Engineer: The target is a phytocyanin domain-containing protein from Chlorella desiccata: MKFFAIIAALALGERALSAQAAGDHPVEWMVQSYEPMTVPLGHIVTFIWTGNHGIVHIPTEECPTTFADNPDIEILAPESVDGRYVWNADEAGEHWFTCQVGAHCDAGQKIKVIVTA

The starting design is a 71-residue minibinder: MEKFTKNNFRKFLKKKAEELGWTLENIAWAIDTLEDELGEDIYKKNFDFEEMKKIGEKFLKKFKKEELGLQ

Predicted structure:
């Protein structure tokens, strides 16, 4: 049946086009609690958000007391409304991420990403 | 006696807002709103923490769910 073959071919094509997502770990980035996420080395984590957020790499689960002029943290994405940020998991180990906007970190917006070799 | 610090006050506010049934997103909003109203230099002025707790709790109870998007 030619119609079924076309559908099957389209489904395979759609699977191939979404294969890029196999190494992508999306995070709906908002003020909420996050469970630790385990990500293989070489994969990516895509933070996607509505509202005003940013991405900061921090050394521990502790929220920084300041995000300005702080040598212990790295601002990966400036605050923006309805944004996204792609993080490459290029270093094995534990990584912490938070948002630098207002009291978002203290309210719970932080995630541990464990990158496995 | 606990000192009035950013960490201690925000921790208190979060705990009280959670007891009132607020979502974490609205808790963040409430803390940001209160600090904007009072000014961030409040943490440098050695205010009495028990008095600031009263101010913070009164602020949280003042708002209706609909005004803060709590449902």
């Amino acid at each position: 049946m030619k119609f079924f073959a076309i559908i099957a071919a389209l489904a395979l094509g759609e699977r191939a086009l979404s294969a890029q997502a196999a190494g992508d770990h999306p995070v709906e980035w908002m003020v909420q609690s996050y469970e630790p996420m385990t990500v293989p080395l070489g994969h990516i984590v895509t933070f996607i958000w509505t509202g005003n957020h940013g991405i900061v790499h921090i050394p521990t689960e502790e929220c920084p007391t300041t995000f300005a002029d702080n040598p212990d943290i790295e601002i990966l994405a400036p605050e923006s409304v309805d944004g996204r940020y792609v993080w490459n998991a290029d270093e094995a180990g534990e990584h912490w991420f938070t948002c630098q906007v207002g009291a978002h970190c203290d309210a719970g917006q932080k995630i541990k990403v464990i990158v496995t070799a | 006696m606990e000192k009035f610090t950013k960490n201690n006050f925000r921790k208190f506010l979060k705990k009280k807002a959670e007891e009132l049934g607020w979502t974490l997103e609205n808790i963040a909003w409430a803390i940001d709103t209160l600090e904007d109203e009072l000014g961030e230099d409040i943490y440098k002025k050695n205010f009495d923490f028990e008095e600031m707790k009263k101010i913070g709790e009164k602020f949280l109870k003042k708002f209706k769910k609909e005004e803060l998007g709590l449902q």

Where do they meet?

Analyst: The site comprises target loop residues V31, Q32, S33, T65, G102, A103 and G108, and helical H104, D106 and A107. On binder helix 1, R10 touches A103 and forms a salt bridge with D106, while K14 rests against A107. On helix 2, L24 meets V31 and Q32, A28 meets V31 and H104, and I31 meets A103. Binder D32 lies against G102 and hydrogen-bonds to the A103 backbone. Every structure and binding verdict here is a prediction from modeling, not a measurement.

Engineer: What do the binder substitutions R10→F, L24→M and I31→L do together?

Analyst: Predicted binding is greatly reduced, and the variant finds no reliable placement. Phenylalanine cannot replace the salt bridge to target D106, but the side chains facing V31, Q32 and A103 also change, so the blame cannot be assigned.

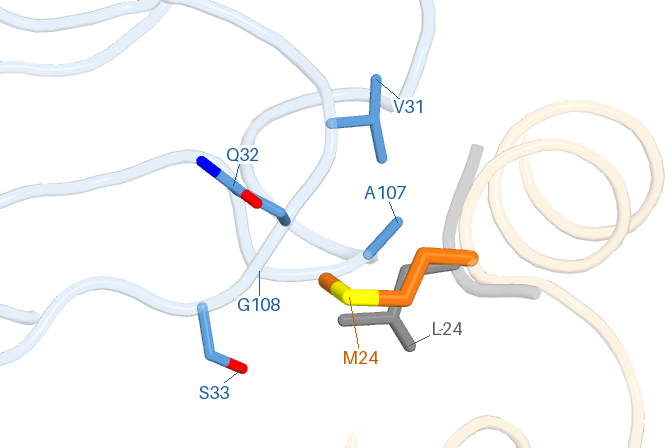
L24→M near target V31, Q32 and S33, with the old side chain gray, the new one orange and target residues blue. Throughout, dashed lines are the polar contacts of just the one model drawn; the description keeps to bonds found in a majority of the models.

Engineer: And I31→L alone?

Analyst: It comes out behind in the prediction. Leucine still touches target A103, but binder L24 loses V31 and A28 loses H104. Moving the side chain's branch point may shift how helix 2 sits.

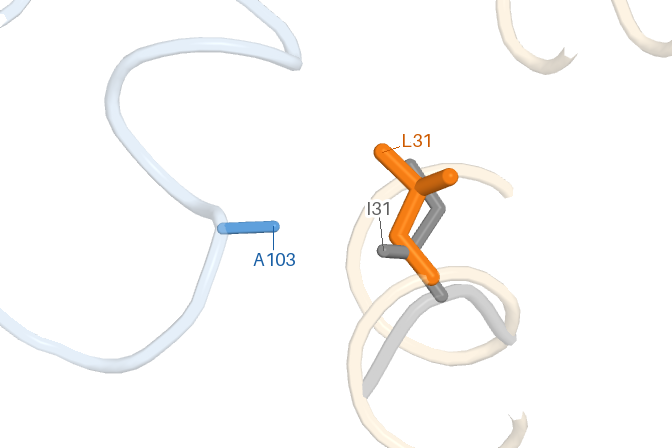
I31→L beside target A103.

Engineer: What about K62→E, in helix 4?

Analyst: It outperforms the parent in silico and becomes the new parent. Neither residue keeps contact with the target, so the interface does not explain why this charge reversal helps.

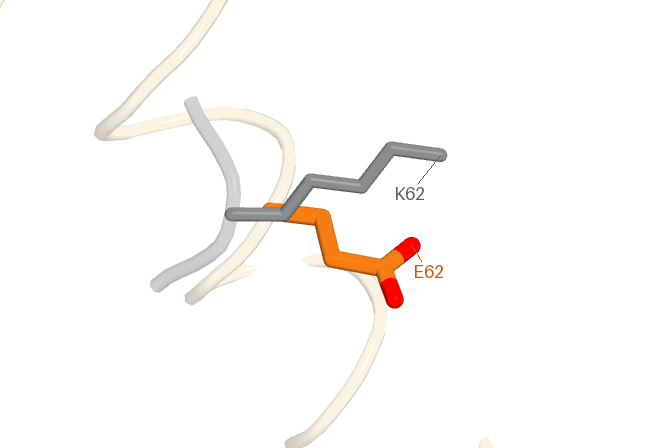
K62→E, with no target residue close enough to draw.

Engineer: How do R10→I, L24→R, I31→V and D32→G fare?

Analyst: That variant is predicted to bind far more weakly, with no dependable pose. It removes the arginine that pairs with target D106 and the aspartate that bonds to A103, and puts a charge where leucine meets V31. Any of these could matter.

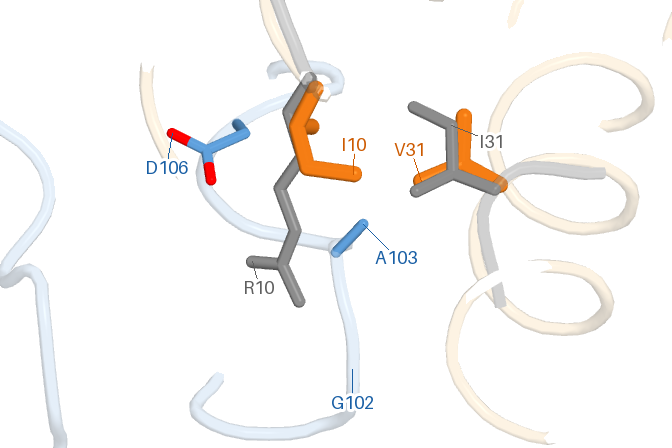
R10→I and I31→V laid onto the parent's pose, near target G102, A103 and D106.

Engineer: What happens with A28→W?

Analyst: It is predicted to be severely damaging. Alanine sits against target V31, whereas the tryptophan variant has no clear docking position. There is probably too little room for so large a ring.

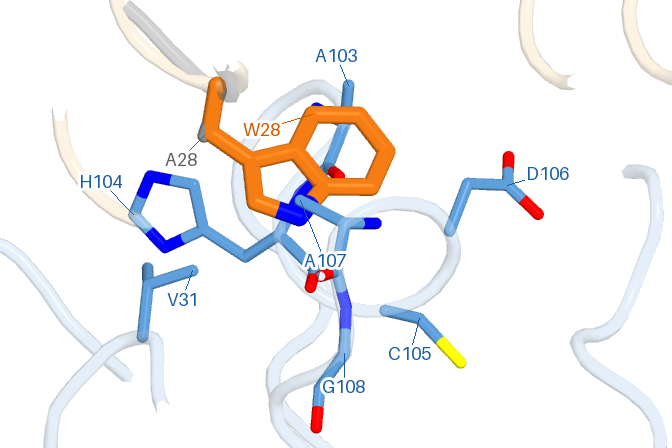
A28→W laid onto the parent's pose, near target V31, A103 and H104.

Engineer: And K14→F?

Analyst: It falls far behind in the prediction, without a convincing pose. In this parent, lysine hydrogen-bonds to the backbone of target D106 and A107. A phenyl ring cannot donate those bonds, which likely contributes.

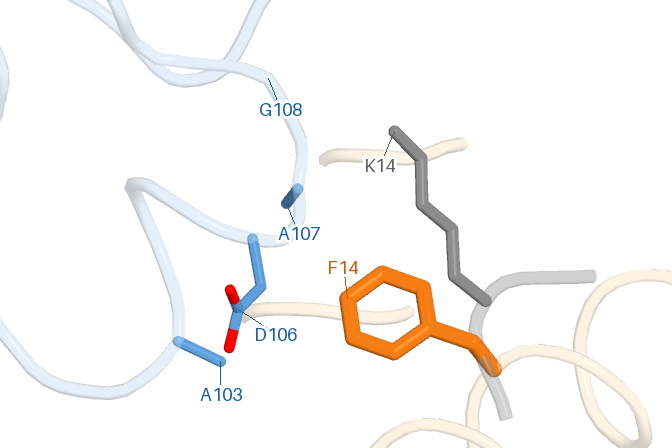
K14→F near target D106, A107 and G108.

Engineer: What of N7→G, L24→P, D41→S and E67→Y?

Analyst: Together they underperform badly in silico. Proline still touches target V31 and Q32, position 7 loses only a faint contact with T65, and the other two lie off the interface. Contacts explain little here, though glycine and proline may destabilize their helices.

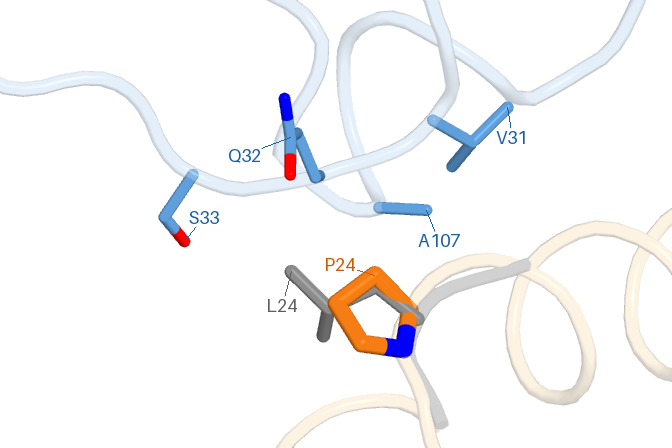
L24→P near target V31, Q32 and S33.

Engineer: How about R10→Y, L24→N, E25→T and I31→V?

Analyst: Predicted binding drops sharply, and the binder's placement becomes uncertain. The salt bridge to target D106 is forfeited, both L24 and E25 change beside V31, and the side chain against A103 shrinks. Their effects cannot be separated.

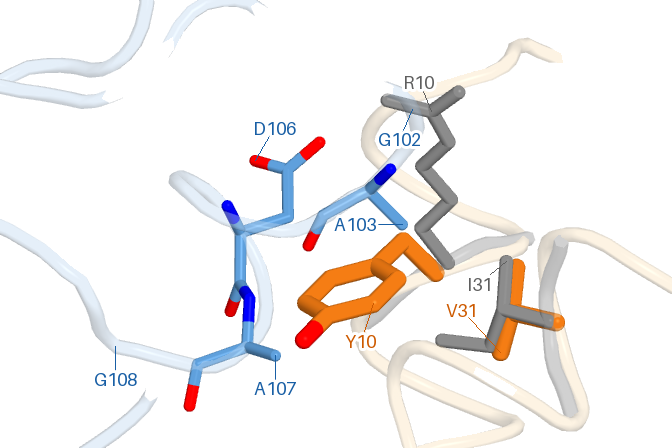
R10→Y and I31→V laid onto the parent's pose, near target G102, A103 and D106.

Engineer: What do M1→Q, E40→S, K44→E and E67→K give?

Analyst: Predicted binding is improved, and all four carry forward. They lie at the N-terminus and in helices 3 and 4, with no lasting target contact before or after. The contacts offer no explanation, and no single substitution can take credit.

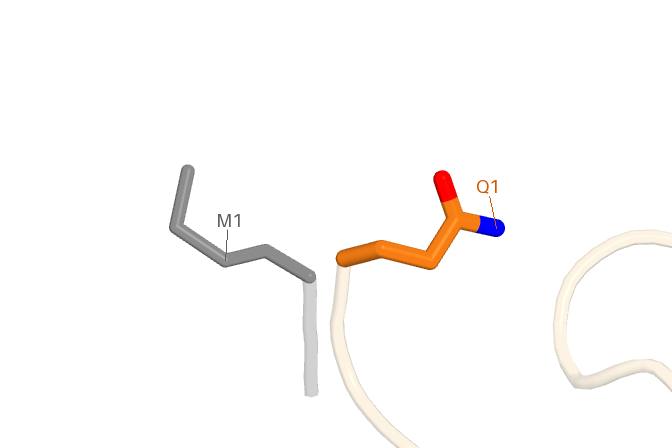
M1→Q, with no target residue within drawing range.

Engineer: And R10→Y with E25→M and D32→E?

Analyst: The combination is predicted to be highly damaging, and no trustworthy pose emerges. Binder E25 only grazes target V31, and glutamate preserves the charge of D32. Losing the arginine's pairing with D106 is therefore a plausible cause, though it is not isolated.

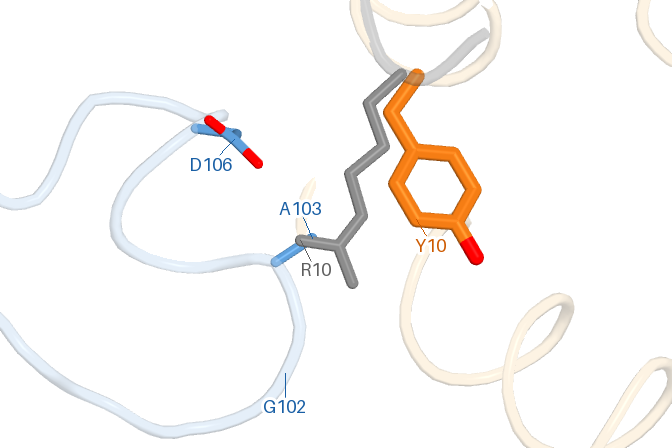
R10→Y laid onto the parent's pose, near target G102, A103 and D106.

Engineer: What about N7→Q, I55→V and K64→A?

Analyst: This variant comes out ahead in the prediction and becomes the parent. Glutamine, one methylene longer than asparagine, now rests against target T65. That may help, but the two helix 4 substitutions, which make no steady target contact, could also contribute.

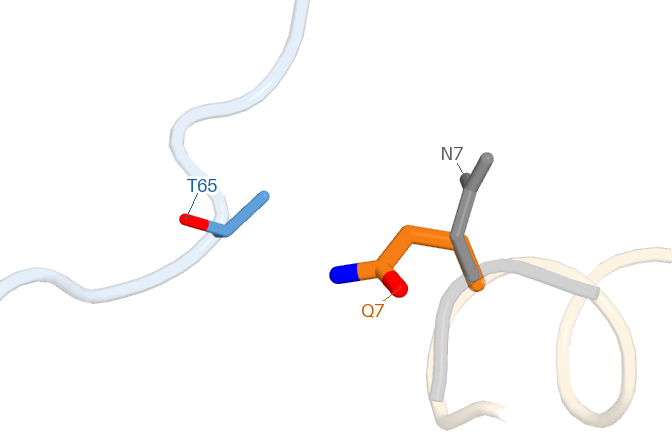
N7→Q beside target T65.

Engineer: How do L24→T, A28→E and D32→A compare?

Analyst: They underperform by a wide margin in silico, leaving the pose unresolved. In the parent, L24 spans target V31, Q32 and S33, A28 fits against V31 and H104, and D32 bonds to A103. Shortening the first, putting a charge in the second's snug spot and removing that bond could each hurt.

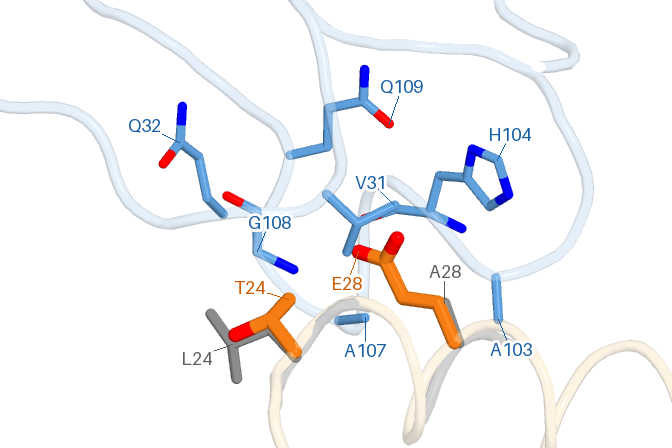
L24→T and A28→E laid onto the parent's pose, near target V31, Q32 and H104.

Engineer: And R10→H by itself?

Analyst: It is predicted to bind much more weakly. Histidine still touches target A103 and D106, but a hydrogen bond replaces the salt bridge. Being shorter and mostly neutral, it seems a poor stand-in for arginine.

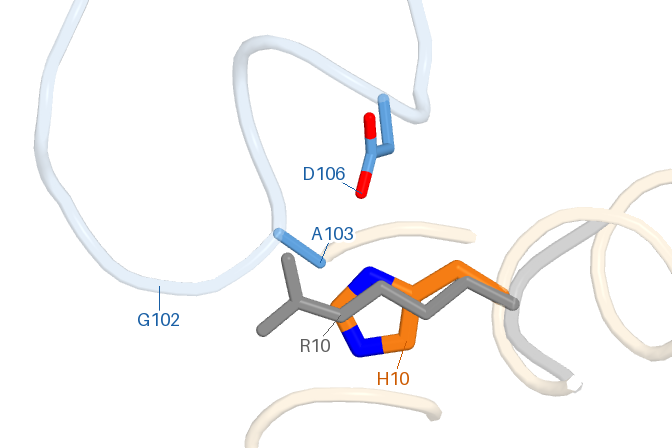
R10→H near target G102, A103 and D106.

Engineer: What does D32→E do alone?

Analyst: Predicted binding is essentially unchanged, so the parent stays. Glutamate keeps the contact with target G102 and the A103 backbone bond, and also leans against A103, while binder A28 loses V31. A carboxylate of either length apparently serves.

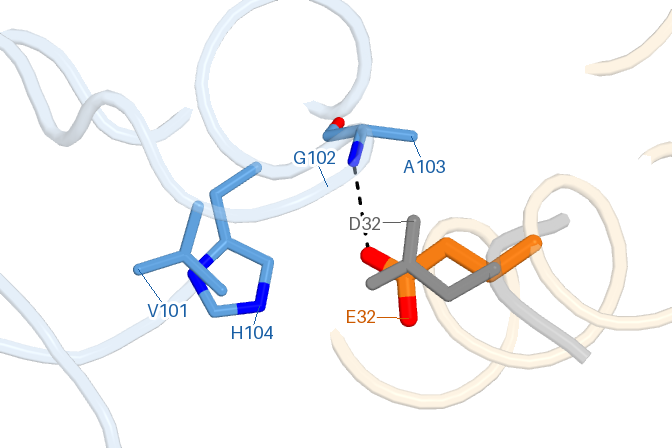
D32→E near target G102, A103 and H104.

Engineer: And D32→E combined with Q7→E, K14→R and K67→Y?

Analyst: That set comes out far behind in the prediction. Binder E7 still touches target T65, R14 bonds to the backbone of D106 instead of A107, and Y67 stays off the interface. Position 32 behaves as it does alone, with A28 again losing V31. Suspicion falls on the other three or the combination, but these modest contact changes identify no culprit.

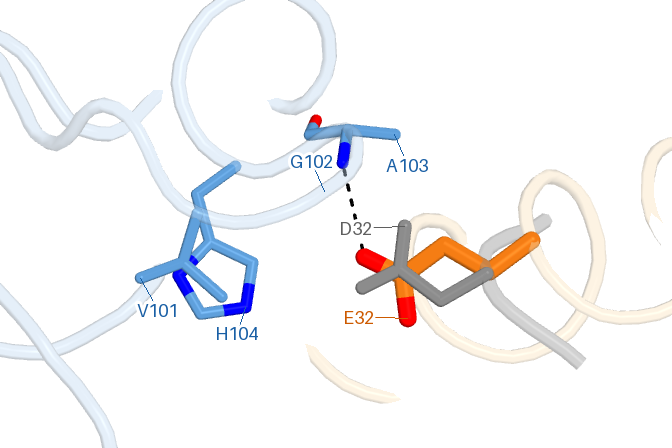
D32→E in the combined variant, near target G102, A103 and H104.

Engineer: What about D32→F?

Analyst: Predicted binding is heavily reduced, with no credible placement. The ring cannot accept a hydrogen bond from the target's A103 backbone, and its bulk may crowd G102.

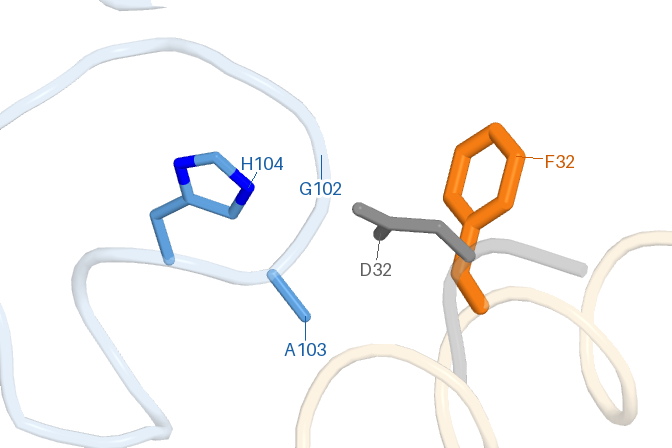
D32→F near target G102, A103 and H104.

Engineer: And D32→P?

Analyst: It is predicted to be very damaging. Proline only brushes target A103, giving up the backbone bond and the G102 contact. Binder K14 also loses its bond to A107, and L24 loses V31, suggesting that proline disturbs helix 2 and the wider fit.

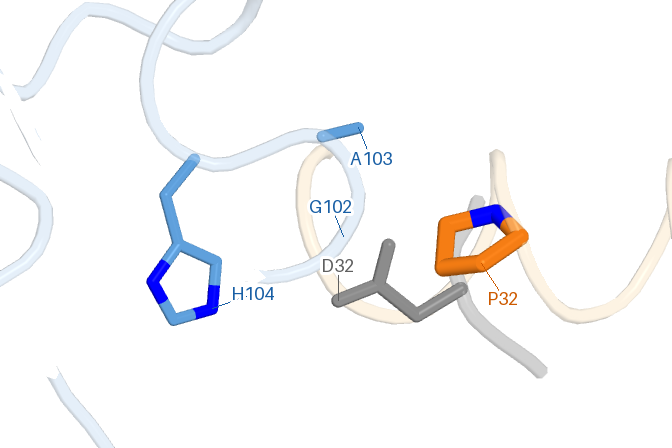
D32→P near target G102, A103 and H104.

Engineer: How does R10→N fare?

Analyst: It strongly underperforms the parent in silico. Asparagine hydrogen-bonds to target D106 but loses the salt bridge and the A103 contact, while binder A28 loses V31. As with histidine, a hydrogen bond seems insufficient without arginine's charge and reach.

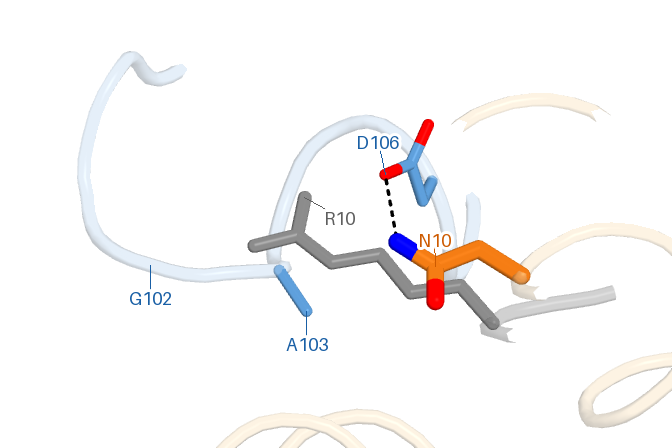
R10→N near target G102, A103 and D106.

Engineer: Which design is best overall?

Analyst: The one carrying M1→Q, N7→Q, E40→S, K44→E, I55→V, K62→E, K64→A and E67→K. It comes out far ahead of the start in the prediction, with a confidently modeled interface, although only Q7 among the new residues touches the target.

Its sequence is: QEKFTKQNFRKFLKKKAEELGWTLENIAWAIDTLEDELGSDIYEKNFDFEEMKKVGEKFLKEFAKEKLGLQ

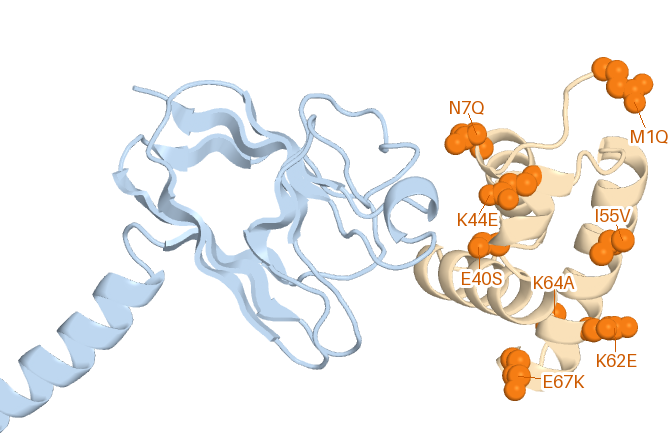
The final complex, with the target pale blue, the binder pale orange and side chains that differ from the start as orange spheres.

Engineer: So what does this target want from a binder?

Analyst: On binder helix 1, the predictions favor arginine at 10 to pair with target D106 and lysine at 14 to bond to the A107 backbone. Glutamine at 7 reaches T65, though its benefit is never isolated.

On helix 2, they favor small alanine at 28 against target V31 and H104, isoleucine over leucine at 31 against A103, and aspartate or glutamate at 32 for the A103 backbone. Leucine at 24 covers V31 to S33, and every variant replacing it falls behind, always alongside other substitutions.

They disfavor losing the charge at 10, bulky aromatics at 14, 28 or 32, and proline in helix 2. Predicted gains come with that central interface left intact and substitutions made at its edge or away from it.